# Mutating a helical minibinder against an oxygenase ferredoxin

The target was the ferredoxin subunit of a non-heme iron oxygenase from Pseudomonadota, with this sequence: MQKVSLFPTSELSENEVRLVEIDGYPPIAIYNLAGDFFATDDTCTHGNASMSEGDIDGDEIYCPFHMGAFDIRTGEATVPPCVTPLKTYQTEVVDQMVSIFLEKA

The starting design was an 80-residue minibinder: SVEALDREIARLEDQLAHADESIAEFVRENLARLEAAAERGELDLDDVIEFKRNLKRMGRIKAKTERVLAEVRARYLRDQ

Modelled complex:
């Protein structure tokens, strides 16, 4: 595992999602839920839509195509047509900096 | 650069086209189903509520994309 610094917490507001691209890894979506930060793969498992372009509603992220949804904290599919979970990643906030833990490439 | 803005405009325009197609398809499929259920006396009000909620979510996603596209287009015109 390696820890990668992403951005300051001030750069992602509550109930917002943002794309990060890290060399050697698939695109990753970072979410702010009430001051806590979460991470999933950005590519929807149903279609190739970008989850960072979707809509956060409560604890769920809605895919921009066909309105399937996933639980942001667990990656589990919660609303059809989404069925296959999104991969999640461990995150950390230290000194107002958001970081993610990745398997070494 | 102007090339990077051009690529982003194309991507956002494609995303808007997908949003319109998704909304149209969602309305066709779900409205027909709800109308059929109503004709049978089997309409569930929770289904109507969820249909309306999803239309609002789709509208928010489309509006976000429209806002970003307008901002990128404005930057493109300034940078020419």
């Amino acid at each position: 595992m390696q820890k990668v610094s992403l951005f300051p917490t001030s750069e992602l507001s509550e109930n917002e999602v943002r794309l990060v691209e890290i060399d050697g890894y698939p695109p990753i979506a970072i979410y702010n839920l009430a001051g806590d930060f979460f991470a999933t793969d950005d590519t929807c498992t149903h279609g190739n839509a970008s989850m960072s372009e979707g809509d956060i509603d409560g604890d769920e992220i809605y895919c921009p195509f066909h309105m399937g949804a996933f639980d942001i904290r667990t990656g589990e599919a919660t609303v059809p047509p989404c069925v296959t979970p999104l991969k999640t990643y461990q995150t950390e906030v230290v000194d107002q900096m958001v970081s993610i833990f990745l398997e070494k490439a | 650069s102007v090339e990077a803005l051009d690529r982003e405009i194309a991507r956002l325009e494609d995303q808007l086209a997908h949003a319109d197609e998704s909304i149209a398809e969602f309305v066709r499929e779900n409205l027909a189903r709800l109308e059929a259920a109503a004709e049978r006396g089997e309409l569930d009000l929770d289904d109507v509520i969820e249909f309306k909620r999803n239309l609002k979510r789709m509208g928010r996603i489309k509006a976000k994309t429209e806002r970003v596209l307008a901002e990128v287009r404005a930057r493109y015109l300034r940078d020419q």

## The site

The site on the target combined acidic residues (E53, D55 and D57), the backbone at G54, and more hydrophobic side chains such as Y62, P64 and M67.

The binder met it mostly through helix 2. There, binder R57 and R60 formed salt bridges with target D57 and D55, respectively, while binder K64 hydrogen-bonded to the backbone of target G54. Binder N54 and M58 rested against target M67, and binder I61 lay across target G54, D55 and P64. From helix 1, binder R11 paired with target E53.

Each mutant was made from, and compared with, the best design so far, called the template. All structures and outcomes here reflect a computational model's view of the interface, not laboratory measurements.

## R to Y at position 60

Computed binding went down when R became Y at position 60. The arginine on helix 2 had formed a salt bridge with target D55, and the mutant could not be placed on the target with confidence. Tyrosine can donate a hydrogen bond but has no positive charge, which probably made it a poorer partner for the aspartate.

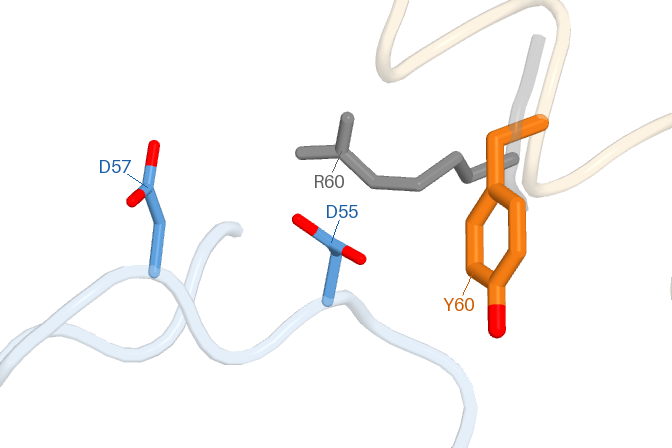
R to Y at position 60, laid onto the template's pose, with the old side chain in gray, the new one in orange, and target D55 and D57 in blue. The close-ups each come from a single predicted structure, whose polar contacts are dashed; the description keeps to bonds found in a majority of the models.

## R to Q at position 11

The mutant with R to Q at position 11 was inferior by the score. R11 had linked helix 1 to target E53 through a salt bridge, and without it no reliable binding arrangement emerged. Glutamine is fairly long and polar but neutral, so polarity alone appeared insufficient here.

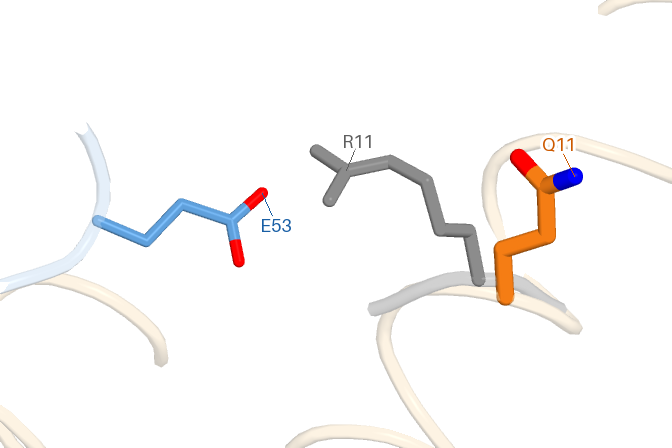
R to Q at position 11 beside target E53, overlaid on the template's pose.

## H to N at position 18 and R to N at position 57

Combining H to N at position 18 with R to N at position 57 decreased predicted affinity. H18 on helix 1 had made no consistent contact. R57 on helix 2 had paired with target D57, hydrogen-bonded to target Y62, and leaned against both that tyrosine and target M67. The mutant's placement was uncertain. Losing R57 was the likelier cause, although this pair alone could not separate the two mutations.

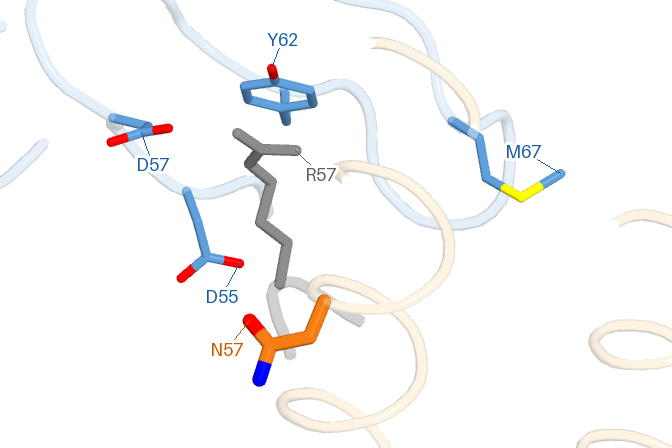
R to N at position 57, with target D55, D57, Y62 and M67.

## R to L at position 11 and K to L at position 64

With R to L at position 11 and K to L at position 64, computed binding fell. The original side chains had supplied a salt bridge to target E53 and a hydrogen bond to the backbone of target G54. A leucine side chain can make neither, which may explain why the complex became poorly defined. Each mutation's share of the loss was unknown.

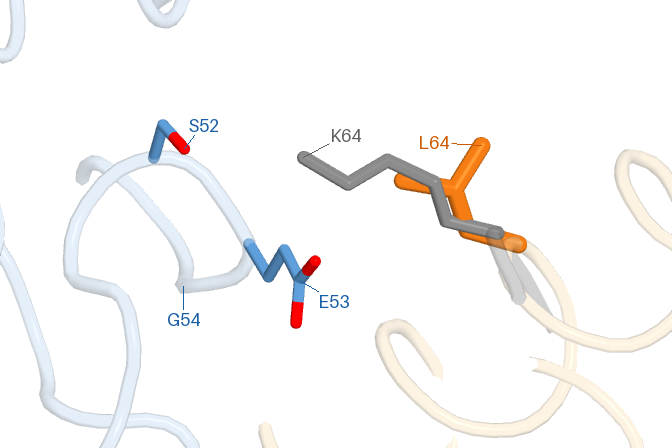
K to L at position 64, superimposed on the template's pose near target S52, E53 and G54.

## R to N at position 57

On its own, R to N at position 57 was inferior by the score. The mutant had no convincing docked position, showing that this mutation could do harm without any change at position 18. Short, neutral asparagine presumably could neither replace the salt bridge to target D57 nor stretch along target Y62 and M67. The starting design remained the template.

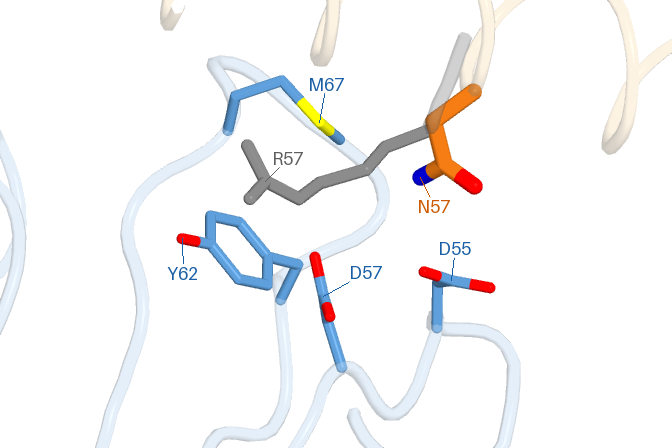
R to N at position 57, placed in the template's pose among target D55, D57, Y62 and M67.

## S to M at position 22

Predicted affinity increased greatly with S to M at position 22. The serine on helix 1 had only grazed target F65, whereas methionine settled against target F65, H66 and M67. Its long, flexible, nonpolar side chain probably covered loop surface that serine could not reach.

Helix 2 adjusted too. Binder R57, I61 and K64 gained contact with target D55, M67 and E53, respectively, while binder N54 left target M67 and binder R57 lost its hydrogen bond to target Y62. This mutant became the template.

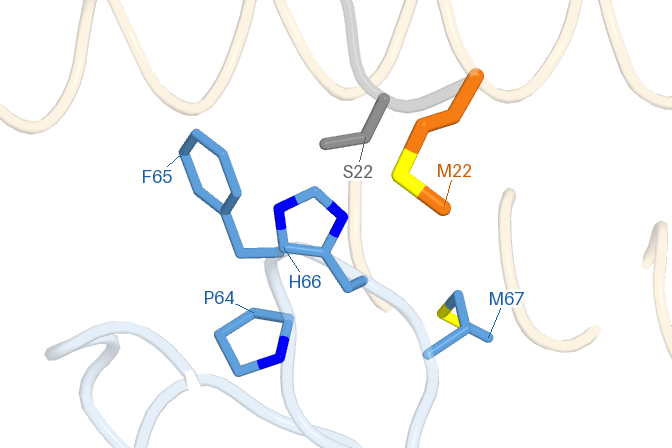
S to M at position 22, with target P64, F65, H66 and M67.

## R to K at position 60

Changing R to K at position 60 sent computed binding sharply down. Lysine kept the salt bridge to target D55, although binder M22 lost contact with target H66. Arginine's broad, flat guanidinium group may have held the aspartate in a geometry that lysine could not reproduce, but the modest contact changes did not fully explain so large a drop.

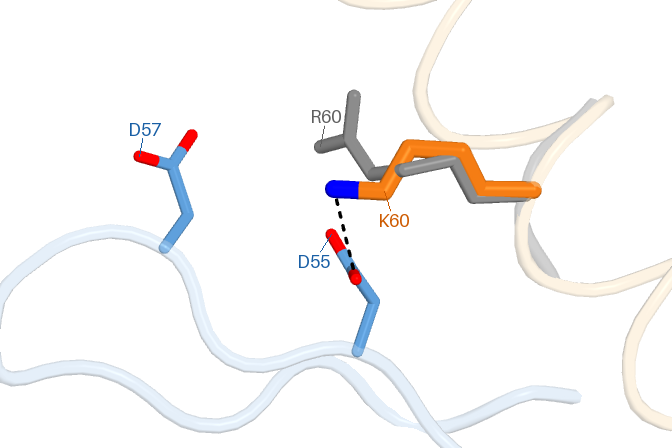
R to K at position 60 near target D55 and D57.

## R to Q at position 11 and L to Y at position 12

The mutant carrying R to Q at position 11 and L to Y at position 12 was far inferior by the score. On helix 1, R11 had paired with target E53 while L12 only brushed it. The new sequence gave no trustworthy complex. Glutamine at position 11 had already hurt the starting design, so the missing charge probably contributed, while the tyrosine's effect stayed unresolved.

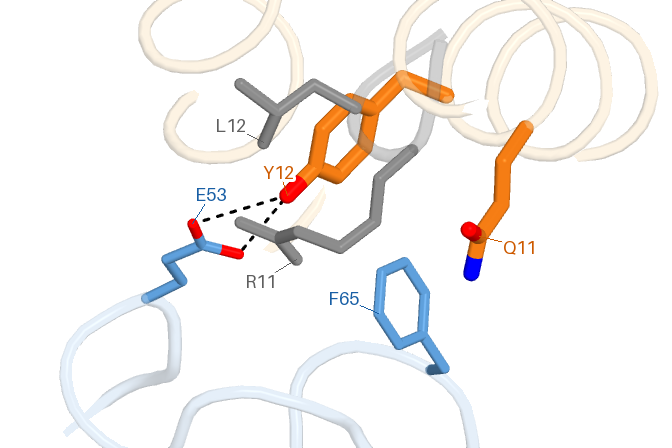
R to Q at position 11 and L to Y at position 12, with target E53 and F65.

## Q to L at position 15

Predicted affinity was essentially unchanged by Q to L at position 15. In the template, this helix 1 glutamine hydrogen-bonded to target E53 and touched target P64 and F65. Leucine kept only the F65 contact.

Elsewhere, target M67 regained binder N54 but lost binder M22 and I61. Binder R57 recovered its hydrogen bond to target Y62, and binder R60 nestled against target D55. The gains and losses seemed to cancel, and the template kept Q15.

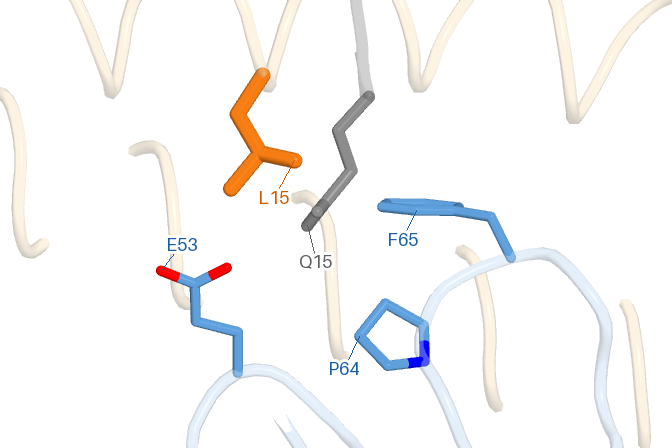
Q to L at position 15 beside target E53, P64 and F65.

## R to P at position 11

Computed binding dropped steeply after R to P at position 11. The arginine that had paired with target E53 was gone, and the binder's position became uncertain. Proline also lacks the backbone NH used in helical hydrogen bonding, so it may have distorted helix 1 as well.

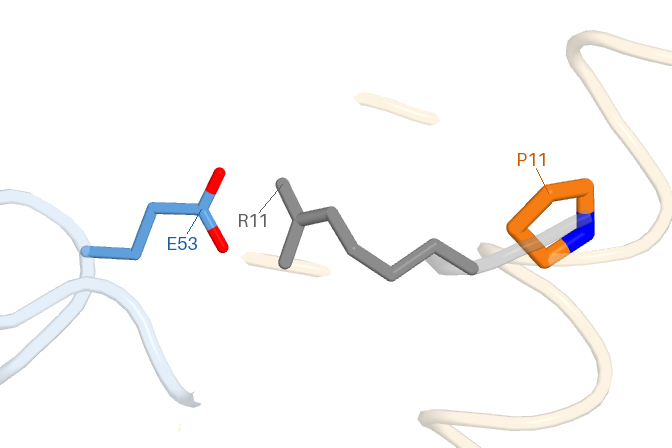
R to P at position 11, with target E53.

## L to M at position 12 and R to I at position 60

Together, L to M at position 12 and R to I at position 60 greatly decreased predicted affinity. L12 had made only glancing contact with target E53, while R60 had formed a salt bridge with target D55. The mutant found no well-defined fit. Putting nonpolar isoleucine opposite an aspartate was the more plausible culprit, in line with the earlier losses at position 60, but neither mutation was tested alone.

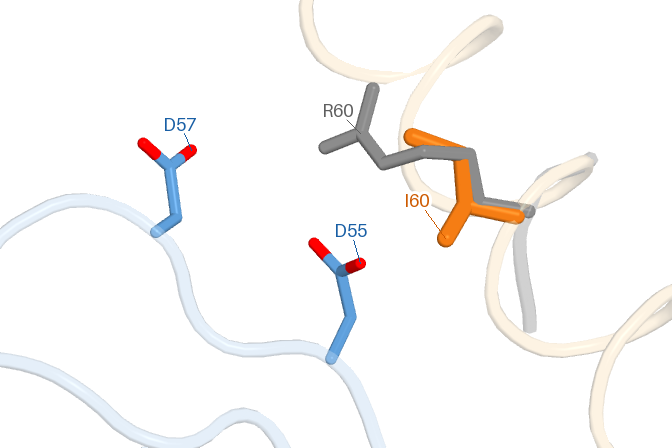
R to I at position 60, overlaid on the template's pose near target D55 and D57.

## M to V at position 58

M to V at position 58 proved far inferior by the score. Like methionine, valine touched target M67 from helix 2, but binder I61 lost that same partner and binder M22 lost target H66. Valine is shorter, branches close to the backbone and is less suited to helices, so it may have disturbed the surrounding packing while keeping its own contact.

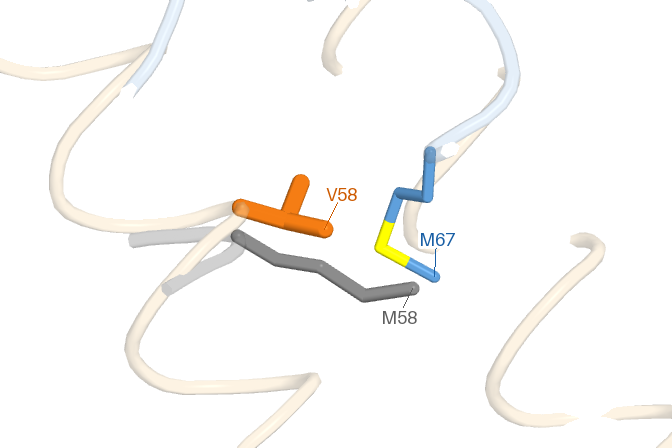
M to V at position 58 next to target M67.

## E to D at position 29

With E to D at position 29, computed binding went up. Neither side chain at this helix 1 position touched the target consistently, and the mutation preserved the negative charge while shortening the chain by one carbon. The only new contact was binder R60 lying against its salt-bridge partner, target D55. The effect may have been indirect, as the contacts offered no clear explanation. D29 joined M22 in the template.

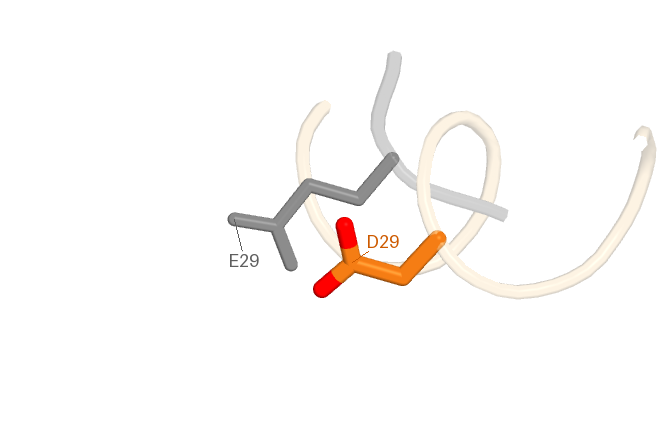
E to D at position 29, with no target residue close enough to be drawn.

## R to K at position 57

Predicted affinity decreased sharply with R to K at position 57. In this template, the arginine lay along target D55, D57 and Y62, forming a salt bridge with that D57 and a hydrogen bond with the tyrosine. Lysine preserved the charge, yet the mutant could not be positioned reliably. The site seemed to depend on arginine's flat head group, which can stack and donate several hydrogen bonds at once.

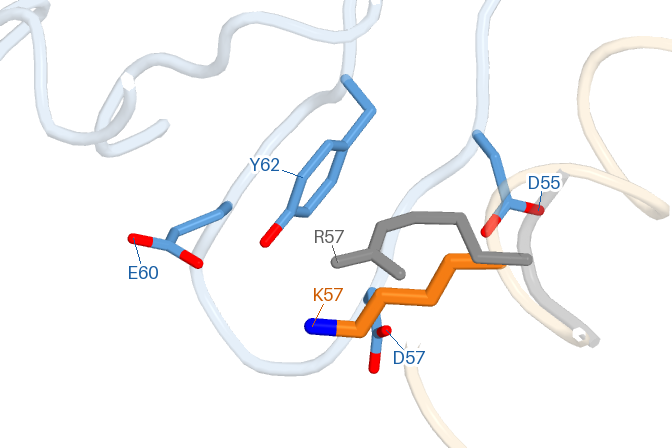
R to K at position 57, superimposed on the template's pose with target D55, D57, E60 and Y62.

## H to L at position 18 and V to K at position 68

The mutant combining H to L at position 18 with V to K at position 68 was superior by the score. By now, binder H18 rested against target F65 and hydrogen-bonded to its backbone. Leucine gave up that bond but still met the phenylalanine. On helix 2, V68 had scarcely reached target E53, whereas lysine formed a salt bridge with it. Binder M22 meanwhile lost contact with target M67.

Both a nonpolar partner for an aromatic residue and an added charge pair were plausible benefits, but neither was isolated. Both mutations entered the template.

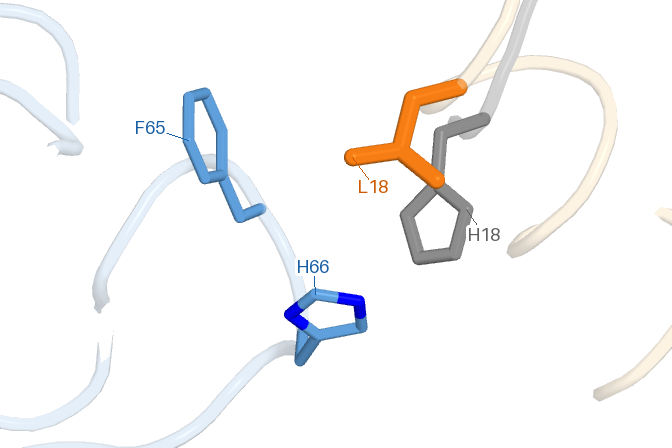
H to L at position 18 beside target F65 and H66.

## L to R at position 18

Computed binding declined with L to R at position 18. Arginine still lay against target F65, and binder M22 even regained target M67, so lost contacts did not account for the result. A charged side chain may simply have suited this hydrophobic spot less well than leucine, which stayed in the template.

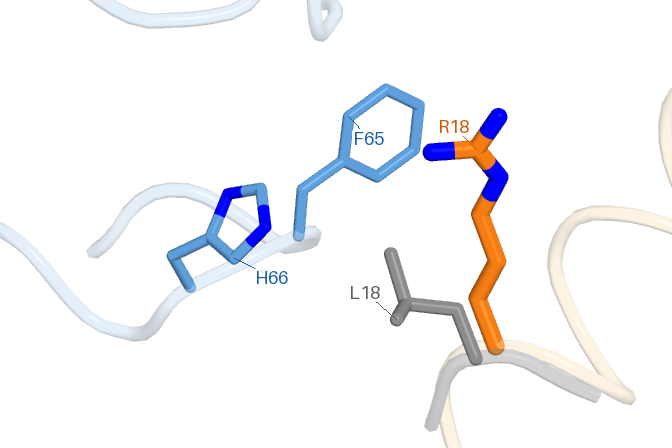
L to R at position 18, with target F65 and H66.

## R to Y at position 11

R to Y at position 11 brought a large decrease in predicted affinity. Tyrosine could not reproduce the salt bridge to target E53, and no dependable complex was predicted. Glutamine, proline and tyrosine differ widely in shape, yet each had hurt on its own here, pointing to the loss of arginine's charge and reach as the shared problem.

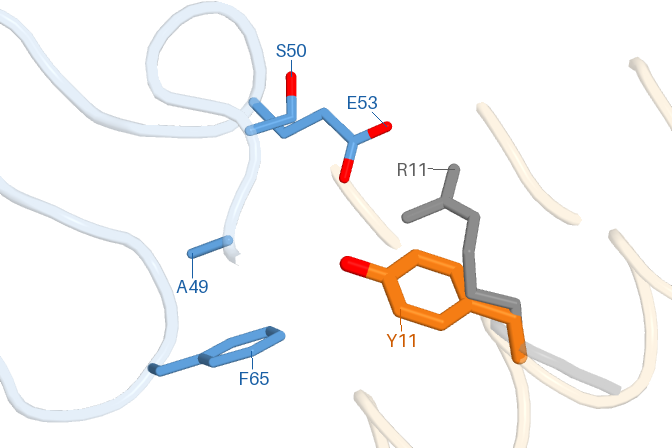
R to Y at position 11, laid onto the template's pose near target A49, S50, E53 and F65.

## R to N at position 11 and I to Y at position 61

Pairing R to N at position 11 with I to Y at position 61 gave a mutant that was far inferior by the score. R11 had paired with target E53, and I61 on helix 2 had fitted among target D55, P64 and M67. The mutant's binding geometry was unresolved. Asparagine removed the charge and tyrosine may have crowded the interface, but their effects could not be told apart.

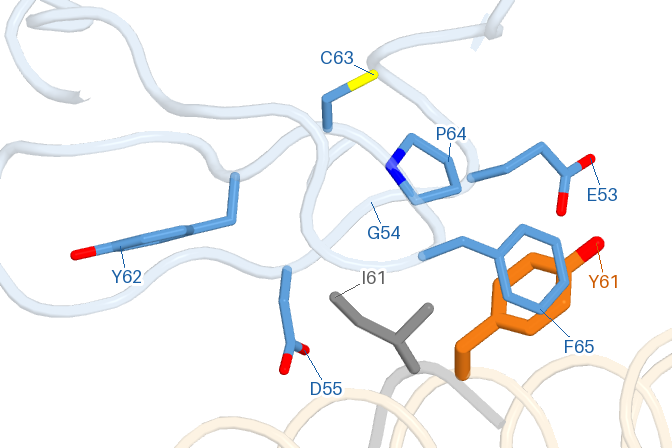
I to Y at position 61, with target E53, G54, D55, Y62, C63, P64 and F65.

## The final design

The best design overall had this sequence: SVEALDREIARLEDQLALADEMIAEFVRDNLARLEAAAERGELDLDDVIEFKRNLKRMGRIKAKTERKLAEVRARYLRDQ

It carried S to M at position 22, E to D at position 29, H to L at position 18 and V to K at position 68. Its predicted affinity was far above that of the starting design, and its interface was modelled with confidence.

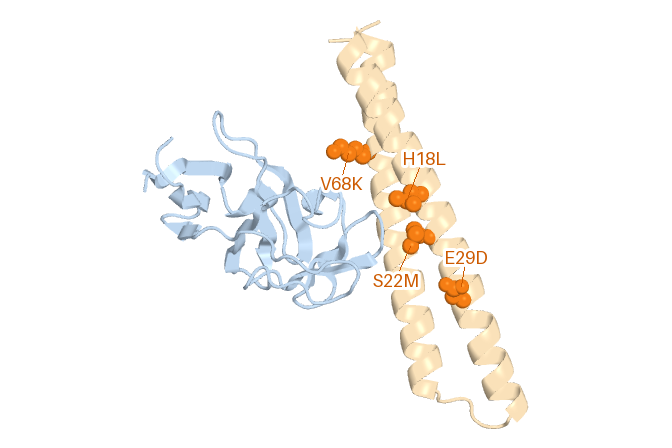
The whole final complex, with the target in pale blue, the binder in pale orange, and the side chains that differ from the start as orange spheres.

## What this target wants from a binder

The predictions favored long, positive side chains facing the target's acidic residues. In the final design, binder R11 and K68 paired with target E53, binder R60 with target D55, and binder R53 and R57 with target D57. Binder R57 also engaged target Y62, while binder K64 hydrogen-bonded to the backbone of target S52 and G54. Binder E8 left a like charge near target E53, a possible repulsion that no mutant tested.

Along the target loop from P64 to M67, the predictions favored nonpolar side chains with enough reach. Binder L18 met target F65, binder M22 met target H66, and binder M58 and I61 met target M67. Binder position 15 accepted glutamine or leucine about equally.

The predictions argued against giving up arginine at binder positions 11, 57 and 60, and at the latter two even lysine was a poor substitute. They also disfavored valine at position 58 and arginine in place of leucine at position 18. On this target, computed binding appeared to depend on side-chain shape and length as well as charge.